The starting design was a nanobody against a DUF721 domain-containing protein from Actinomycetota, and it sat across a largely helical face of that target.

Target sequence: MTPWQPDPPPDPGPRRLDESLDRLARGIGGPSATALGGVFTRWAEVVGEQVAAHATPLSLASGKLVVSVDHPTWATELRYLQSVVLGRLDEAVGQGVVRSLEVRVRPR

Starting nanobody: EVQLQASGGGLVQAGGSLRLSCAASRSISDFLAMGWYRQAPGKQRELVASILHSGARFYPDSVKGRFAISRDNAENTVYLQMNSLKPEDTAVYYCNTQDPRLRDFWGQGTQVTVSS

Modelled complex:
């Protein structure tokens, strides 16, 4: 019976990571912080300049990207385009890193 | 591929009006969104108008009530009517379209200069 111990260190095997985001990132060969940074950095490239003017990524955890929009009309469009957005994210930050999109409307 | 041709810029006195046009090389009914951006020297590019495929239109507060975006599907052209122009509106204006696959297409800039 082992006492409490911290999260295990990375295994010498390929890219053993210690969180669920890290497991999602292994398909792209990088750590989870790189994948999250890639989403924020490449957002306008992923969704285009029109959508990016009205939609902002908030967080990425467990493959779920949360996005805030400034108007219900843009929420409707972004939800309709979810599969396109996820496909573009696969290209931008790696296959399967983002698996779902949650859209929230920011109060004005 | 989509080609966009922006035109209608020029020199105008403060309080005046201009109408910008952006002609597309294919049907604009195929786009998700179309719009206009501007960039003044030393400043970041900013959105000044957009129109969604649904017809919904969006403007920043800096131009709301003065600028109006419209489209003519038969002419494959998007317009920006700019009224009550101010020296602060001086910039290069660019049209942009975004297709349903979220790809951007940009036109060449057209200069708008508003004198005091």
């Amino acid at each position: 019976m082992t006492p409490w111990q911290p999260d295990p260190p990375p295994d010498p095997g390929p890219r053993r990571l210690d969180e669920s985001l890290d497991r999602l990132a292994r398909g792209i060969g990088g750590p989870s912080a790189t994948a999250l940074g890639g989403v924020f950095t490449r957002w306008a490239e992923v969704v285009g300049e029109q959508v990016a003017a009205h939609a902002t990524p908030l967080s990425l955890a467990s493959g779920k990207l949360v996005v805030s929009v400034d108007h219900p009309t843009w929420a409707t469009e972004l939800r309709y385009l979810q599969s396109v957005v996820l496909g573009r994210l696969d290209e931008a930050v790696g296959q399967g890193v983002v698996r779902s999109l949650e859209v929230r409307v920011r109060p004005r | 591929e989509v080609q966009l041709q922006a035109s209608g810029g020029g020199l105008v006195q403060a309080g005046g009006s201009l109408r910008l046009s952006c002609a597309a090389s294919r049907s604009i009914s195929d786009f998700l969104a179309m719009g206009w951006y501007r960039q003044a020297p030393g400043k970041q590019r900013e959105l000044v108008a957009s129109i969604l495929h649904s017809g919904a239109r969006f403007y920043p507060d800096s131009v709301k009530g003065r600028f109006a975006i419209s489209r003519d599907n038969a002419e494959n052209t998007v317009y920006l009517q700019m009224n009550s122009l101010k020296p602060e509106d001086t910039a290069v204006y660019y049209c942009n379209t975004q297709d349903p696959r979220l790809r951007d297409f940009w036109g060449q800039g057209t200069q708008v200069t508003v004198s005091s």

All structures and binding changes came from computation, with none measured in the lab. Residues are numbered sequentially along each chain, without an antibody numbering scheme.

The binder's CDR3 and nearby framework residues gathered around target residues V47 to V51, and CDR3 also reached target V84 and V85. CDR1 touched target Q50 and L81, while CDR2 lay against target H54, H71, T73, W74 and E77. This design was the first running best.

## Variant 1: L32N, G35A, L102N

Binder L32 had rested on target L81, G35 had grazed target Q50, and L102 had covered target V47, V84 and V85. The variant was predicted to bind far more weakly and had no reliable pose. Placing two polar amides against hydrophobic surface was a likely cause.

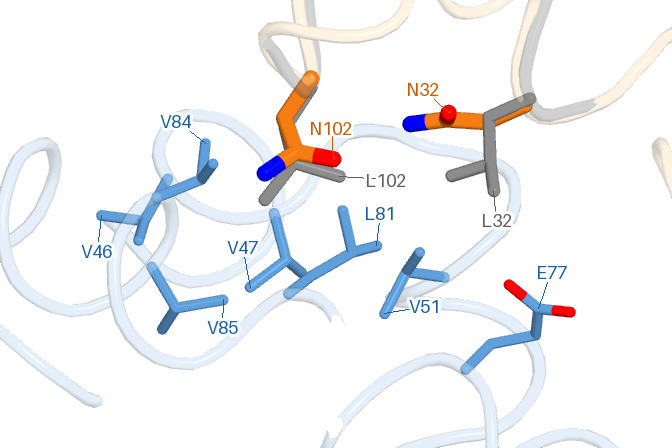
L102N and L32N on the earlier pose near target V47, L81, V84 and V85, with old side chains gray, new ones orange and target residues blue. The close-ups each come from a single predicted structure, whose polar contacts are dashed; some don't hold up in repeat predictions, and the text doesn't count them.

## Variant 2: N96S, Q98E, D104V

Binder N96 had hydrogen-bonded to target Q50, Q98 to the target backbone at V47, Q50 and V51, and D104 to the backbone of target E49. Computed binding went down sharply, and no placement was trustworthy. Glutamate cannot donate hydrogen bonds as glutamine does, and valine's side chain forms none, so this polar network probably came apart.

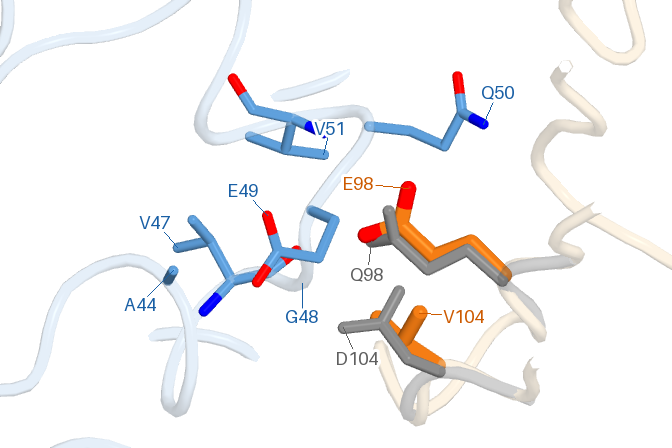
Q98E and D104V on the earlier pose, beside target V47 to V51.

## Variant 3: H53N, A56T, P100Y

Binder H53 had hydrogen-bonded to target E77, while A56 had only brushed target T73, and P100 target L81 and V84. This variant was predicted to bind more tightly and became the running best.

Y100 packed against target Y80 and L81, and T56 lightly touched target H71 and T73. N53 made no lasting contact, and binder F58 lost target T73. The added aromatic packing plausibly outweighed these losses, although no substitution was tested alone.

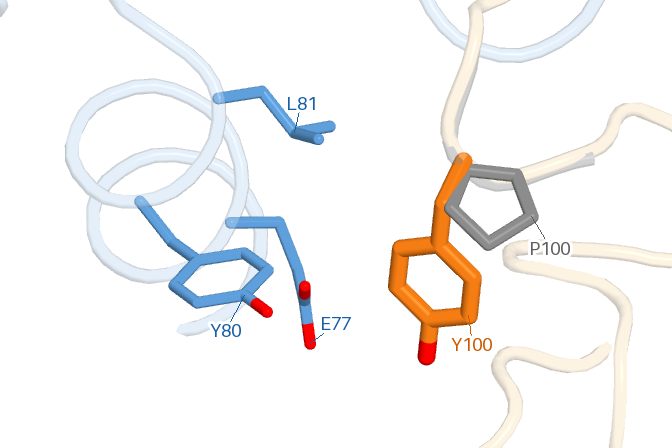
P100Y beside target E77, Y80 and L81, with the old binder laid onto the new pose.

## Variant 4: A33V, M34L

Binder A33 had lain against target Q50, which M34 scarcely reached. Computed binding was essentially unchanged, and the running best stood. V33 added target W74, and binder Y37 gained packing and a hydrogen bond at target Q50, but L102 lost target V85. The gains and losses may have cancelled.

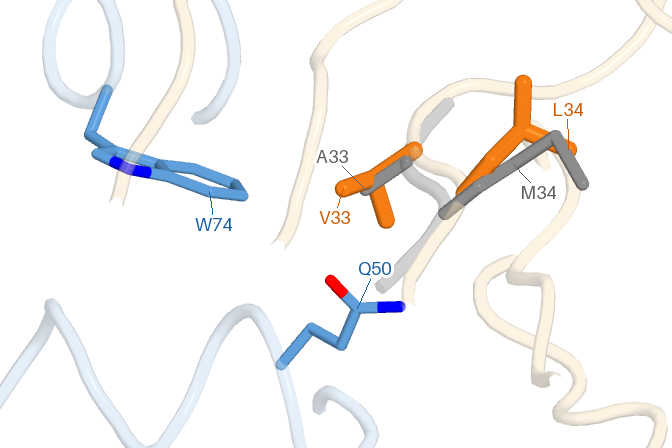
A33V and M34L near target Q50 and W74.

## Variant 5: A33V, M34L, R57T

The same pair at target Q50 was joined by a substitution of binder R57, which had no consistent target contact. Predicted binding again held level, and the variant was not kept. V33 reached target W74, T57 stayed clear of the target, and the contacts around target Q50 shifted without apparent benefit.

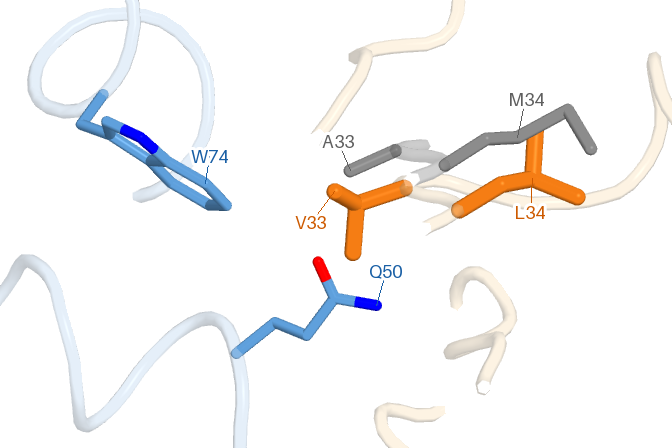
A33V and M34L beside target Q50 and W74.

## Variant 6: S50I, F58H

Binder S50 had skimmed target Q50 and H54, and F58 had packed against target H54, H71 and W74. The variant was predicted to bind much more weakly, with no dependable pose. Isoleucine may have crowded a small polar site, or histidine may have been too polar to replace phenylalanine.

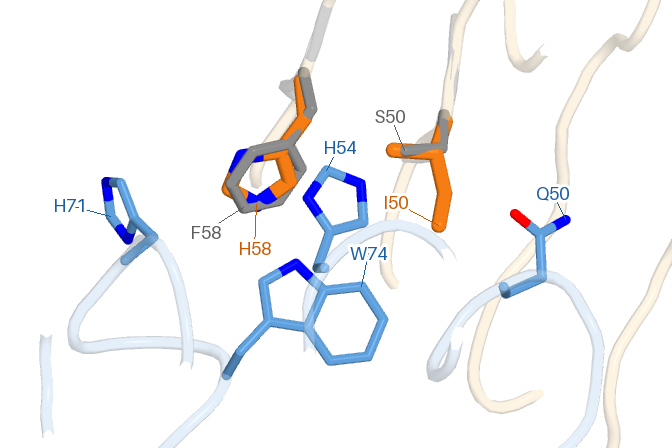
F58H and S50I among target Q50, H54, H71 and W74.

## Variant 7: G35Q, T56S, L102I

Binder G35 had lain at the edge of target Q50, and T56 at the edge of target H71 and T73. L102 had sat against target V47, V84, V85 and R88. Computed binding went down steeply, leaving the pose uncertain. Glutamine may not have fitted in glycine's space, and isoleucine's different branching could have disturbed the packing.

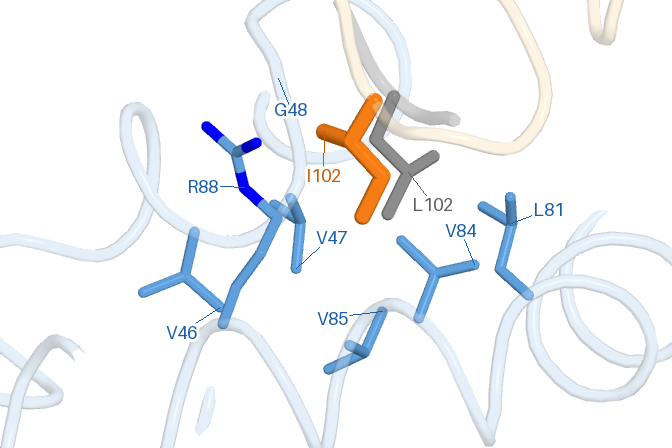
L102I beside target V47, V84, V85 and R88.

## Variant 8: L32S, S50K, Q98E

Binder L32 had contacted target E77 and L81, S50 had grazed target Q50 and H54, and Q98 had bonded to the target backbone. Much weaker binding was predicted, without a credible pose. Beyond losing a leucine, the variant put two charges near target Q50, where they were probably hard to accommodate.

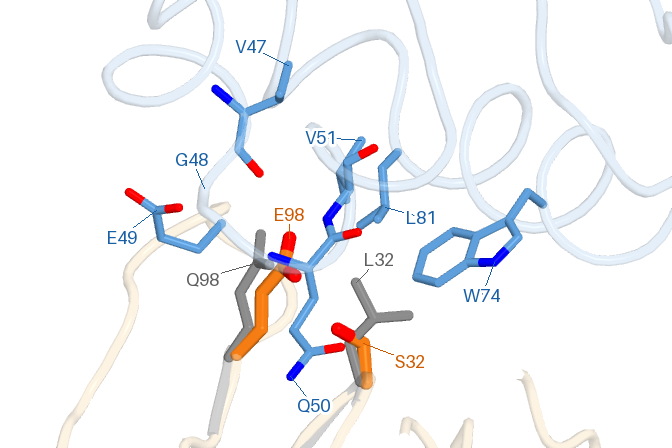
Q98E and L32S on the earlier pose, near target V47 to V51, W74 and L81.

## Variant 9: Q98H, L102I

Binder Q98 had bonded to the target backbone at V47, Q50 and V51, next to the valine patch under L102. Computed binding went down by a large margin, and the binder could not be placed reliably. A rigid ring may have suited this backbone site poorly, but L102I could equally have been responsible.

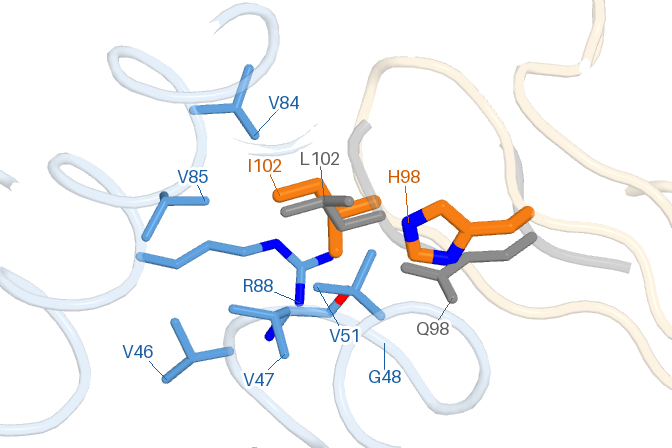
L102I and Q98H near target V47, G48, V51, V84 and V85.

## Variant 10: G35H, Y100R, L102F

Binder G35 had bordered target Q50, Y100 had leaned on target Y80 and L81, and L102 had covered the target's valine patch. The variant was predicted to bind far more weakly and gave no settled pose. Two bulky rings may have caused crowding, while arginine put a charge against hydrophobic surface.

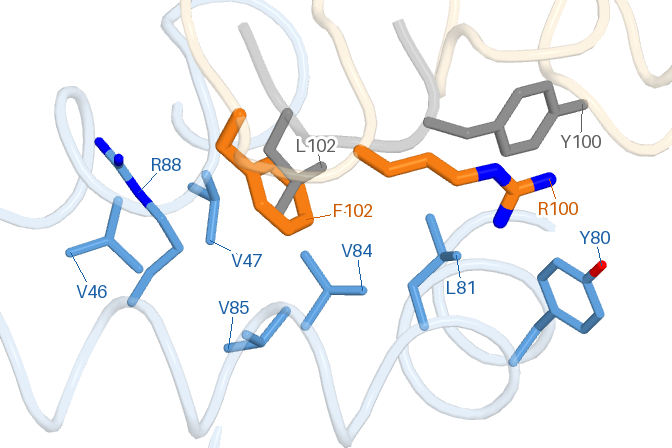
L102F and Y100R near target V47, Y80, L81, V84 and V85.

## Variant 11: S50P, N96L, L102Q

Binder S50 had brushed target Q50 and H54, N96 had hydrogen-bonded to target Q50, and L102 had met the target valines. Computed binding went down heavily, with no convincing placement. A polar site had received leucine and a hydrophobic site glutamine, both likely mismatches. Proline may also have distorted its strand.

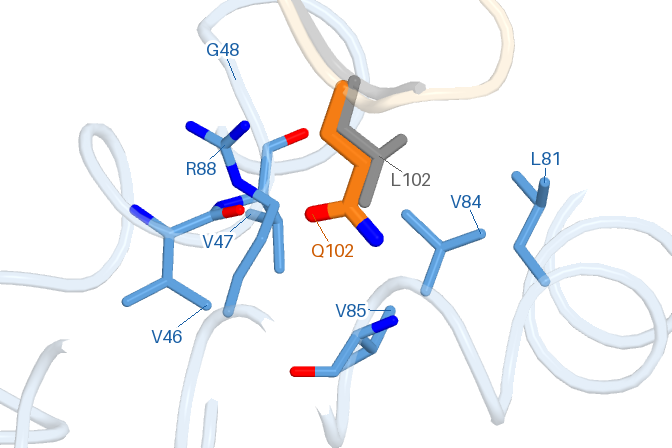
L102Q on the earlier pose, beside target V47, V84, V85 and R88.

## Variant 12: M34H, L52Y

Binder M34 had only just reached target Q50, and L52 had packed against target T73 and W74. This variant was predicted to bind much more weakly.

Y52 packed against and hydrogen-bonded to target W74, and H34 remained marginal. Binder L47 and S50 gained contacts with target A53 and Q50, respectively, but Y100 lost both target Y80 and L81. The larger tyrosine, or histidine at a normally buried position, may have shifted the binder at the expense of that distant packing.

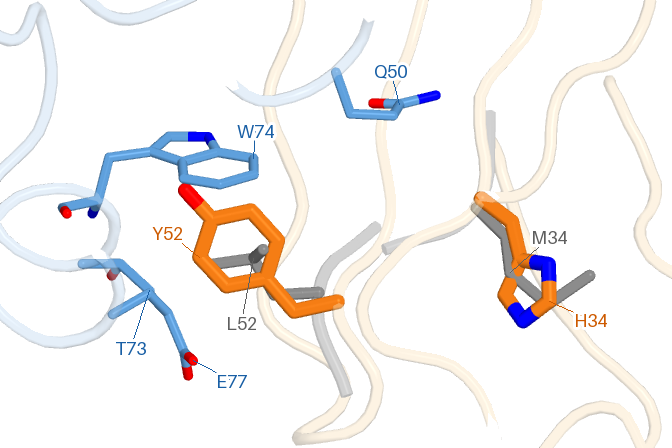
L52Y and M34H near target Q50, T73, W74 and E77.

## Variant 13: S50I, F58I, L102I

Binder S50 had lain near target Q50 and H54, F58 against target H54, H71 and W74, and L102 on the target valines. Computed binding went down markedly, and no pose was reliable. All three new side chains were hydrophobic, so their shape, with branching close to the backbone, was a plausible problem.

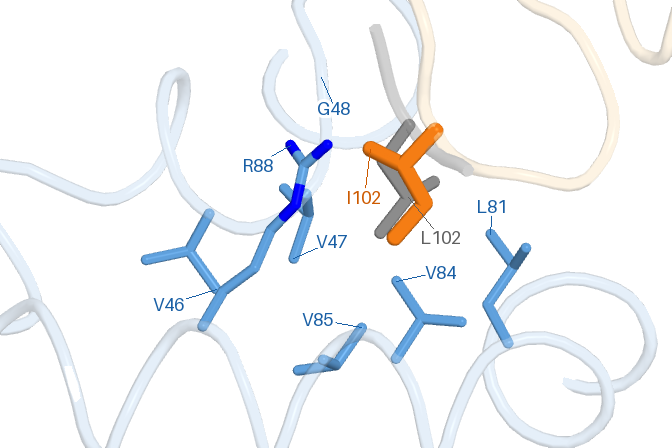
L102I against target V47, V84, V85 and R88.

## Variant 14: L32N, Y100R, R101K

Binder L32 and Y100 had shared target L81, also touching target E77 and Y80, respectively. The backbone of binder R101 had hydrogen-bonded to target R88. Far weaker binding was predicted, with the pose unresolved. Lysine could in principle keep a backbone bond, so losing the hydrophobic cover on target L81 seemed the likelier cause.

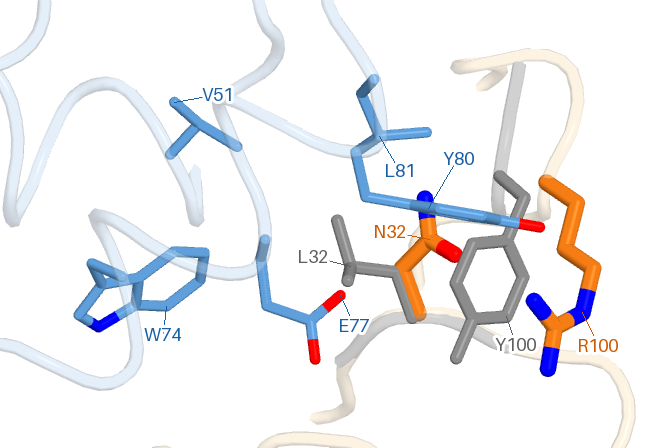
L32N and Y100R on the earlier pose, near target E77, Y80 and L81.

## Variant 15: F31L, A33V, F58L

Binder F31 had made no stable target contact, A33 had touched target Q50, and F58 had met target H54, H71 and W74. Computed binding went up, and this became the running best.

L58 kept the two target histidines but released target W74, which binder V33 and L32 now contacted. Binder Y37 gained target Q50, Q98 stopped packing on it, and L31 stayed off the target. A33V had brought no gain alongside M34L, so the benefit may have come from the other substitutions or from joint repacking around the tryptophan.

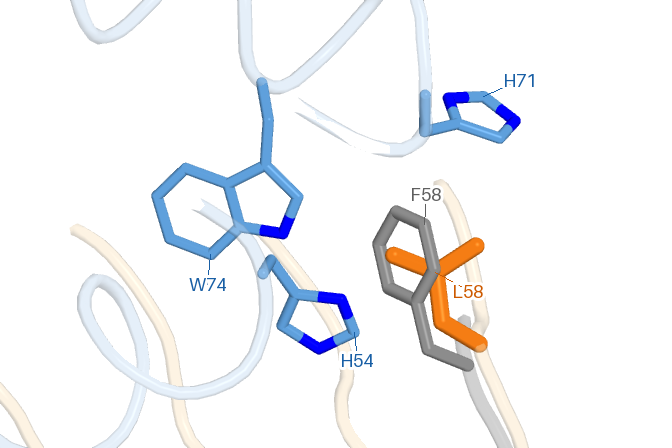
F58L beside target H54, H71 and W74.

## Variant 16: N96H, Q98N

Binder N96 had hydrogen-bonded to target Q50 through both side chain and backbone. Q98 had touched target G48 and bonded to the target backbone at V47, Q50 and V51. The variant was predicted to bind more tightly and was kept.

H96 preserved both bonds and added packing against target Q50. N98 retained target G48 but only the backbone bond to target Q50, so the full set of bonds was evidently dispensable. The shorter amide may have made room for the ring, although the two were not tested separately.

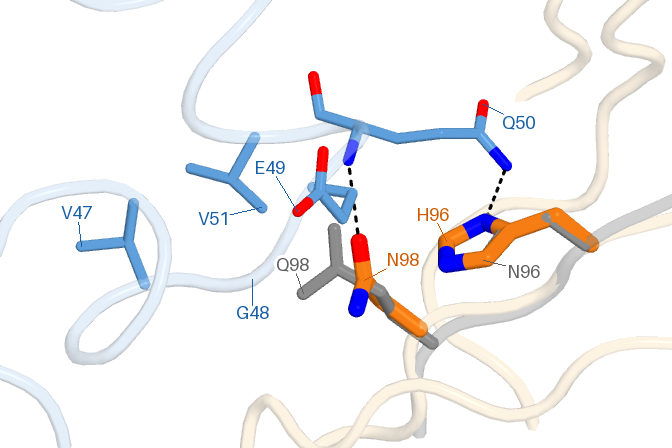
Q98N and N96H beside target V47 to V51.

## The final design

Variant 16 was the best overall, carrying F31L, A33V, H53N, A56T, F58L, N96H, Q98N and P100Y. It was predicted to bind far more tightly than the starting design, with a confidently modelled interface.

Final nanobody: EVQLQASGGGLVQAGGSLRLSCAASRSISDLLVMGWYRQAPGKQRELVASILNSGTRLYPDSVKGRFAISRDNAENTVYLQMNSLKPEDTAVYYCHTNDYRLRDFWGQGTQVTVSS

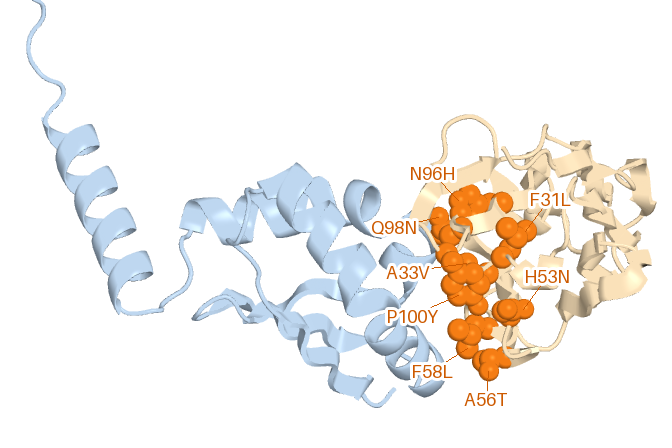
The final complex, with the target pale blue, the binder pale orange and side chains that differ from the start as orange spheres.

## What the predictions favored

Target Q50 was the polar hub. The predictions favored neutral hydrogen-bonding partners for it at binder S50, H96 and N98, surrounded by packing from V33, Y37 and L47. Binder D104 and W106 held neighboring target E49, despite the like charge on D104.

Elsewhere, the predictions favored well-fitted hydrophobic side chains: binder L102 on target V47, V84 and V85, Y100 on target Y80, and L32 on target W74, E77 and L81. Binder L52 covered target T73 and W74, L58 met target H54 and H71, and the small polar T56 bonded to target T73.

The changes to avoid were polar residues at binder position 32, arginine at 100, glutamate or histidine at 98, tyrosine at 52, and any of the tested replacements for G35, S50 or L102, even isoleucine for leucine. Each appeared only in combination with other substitutions, so these predicted penalties could not be assigned to single residues.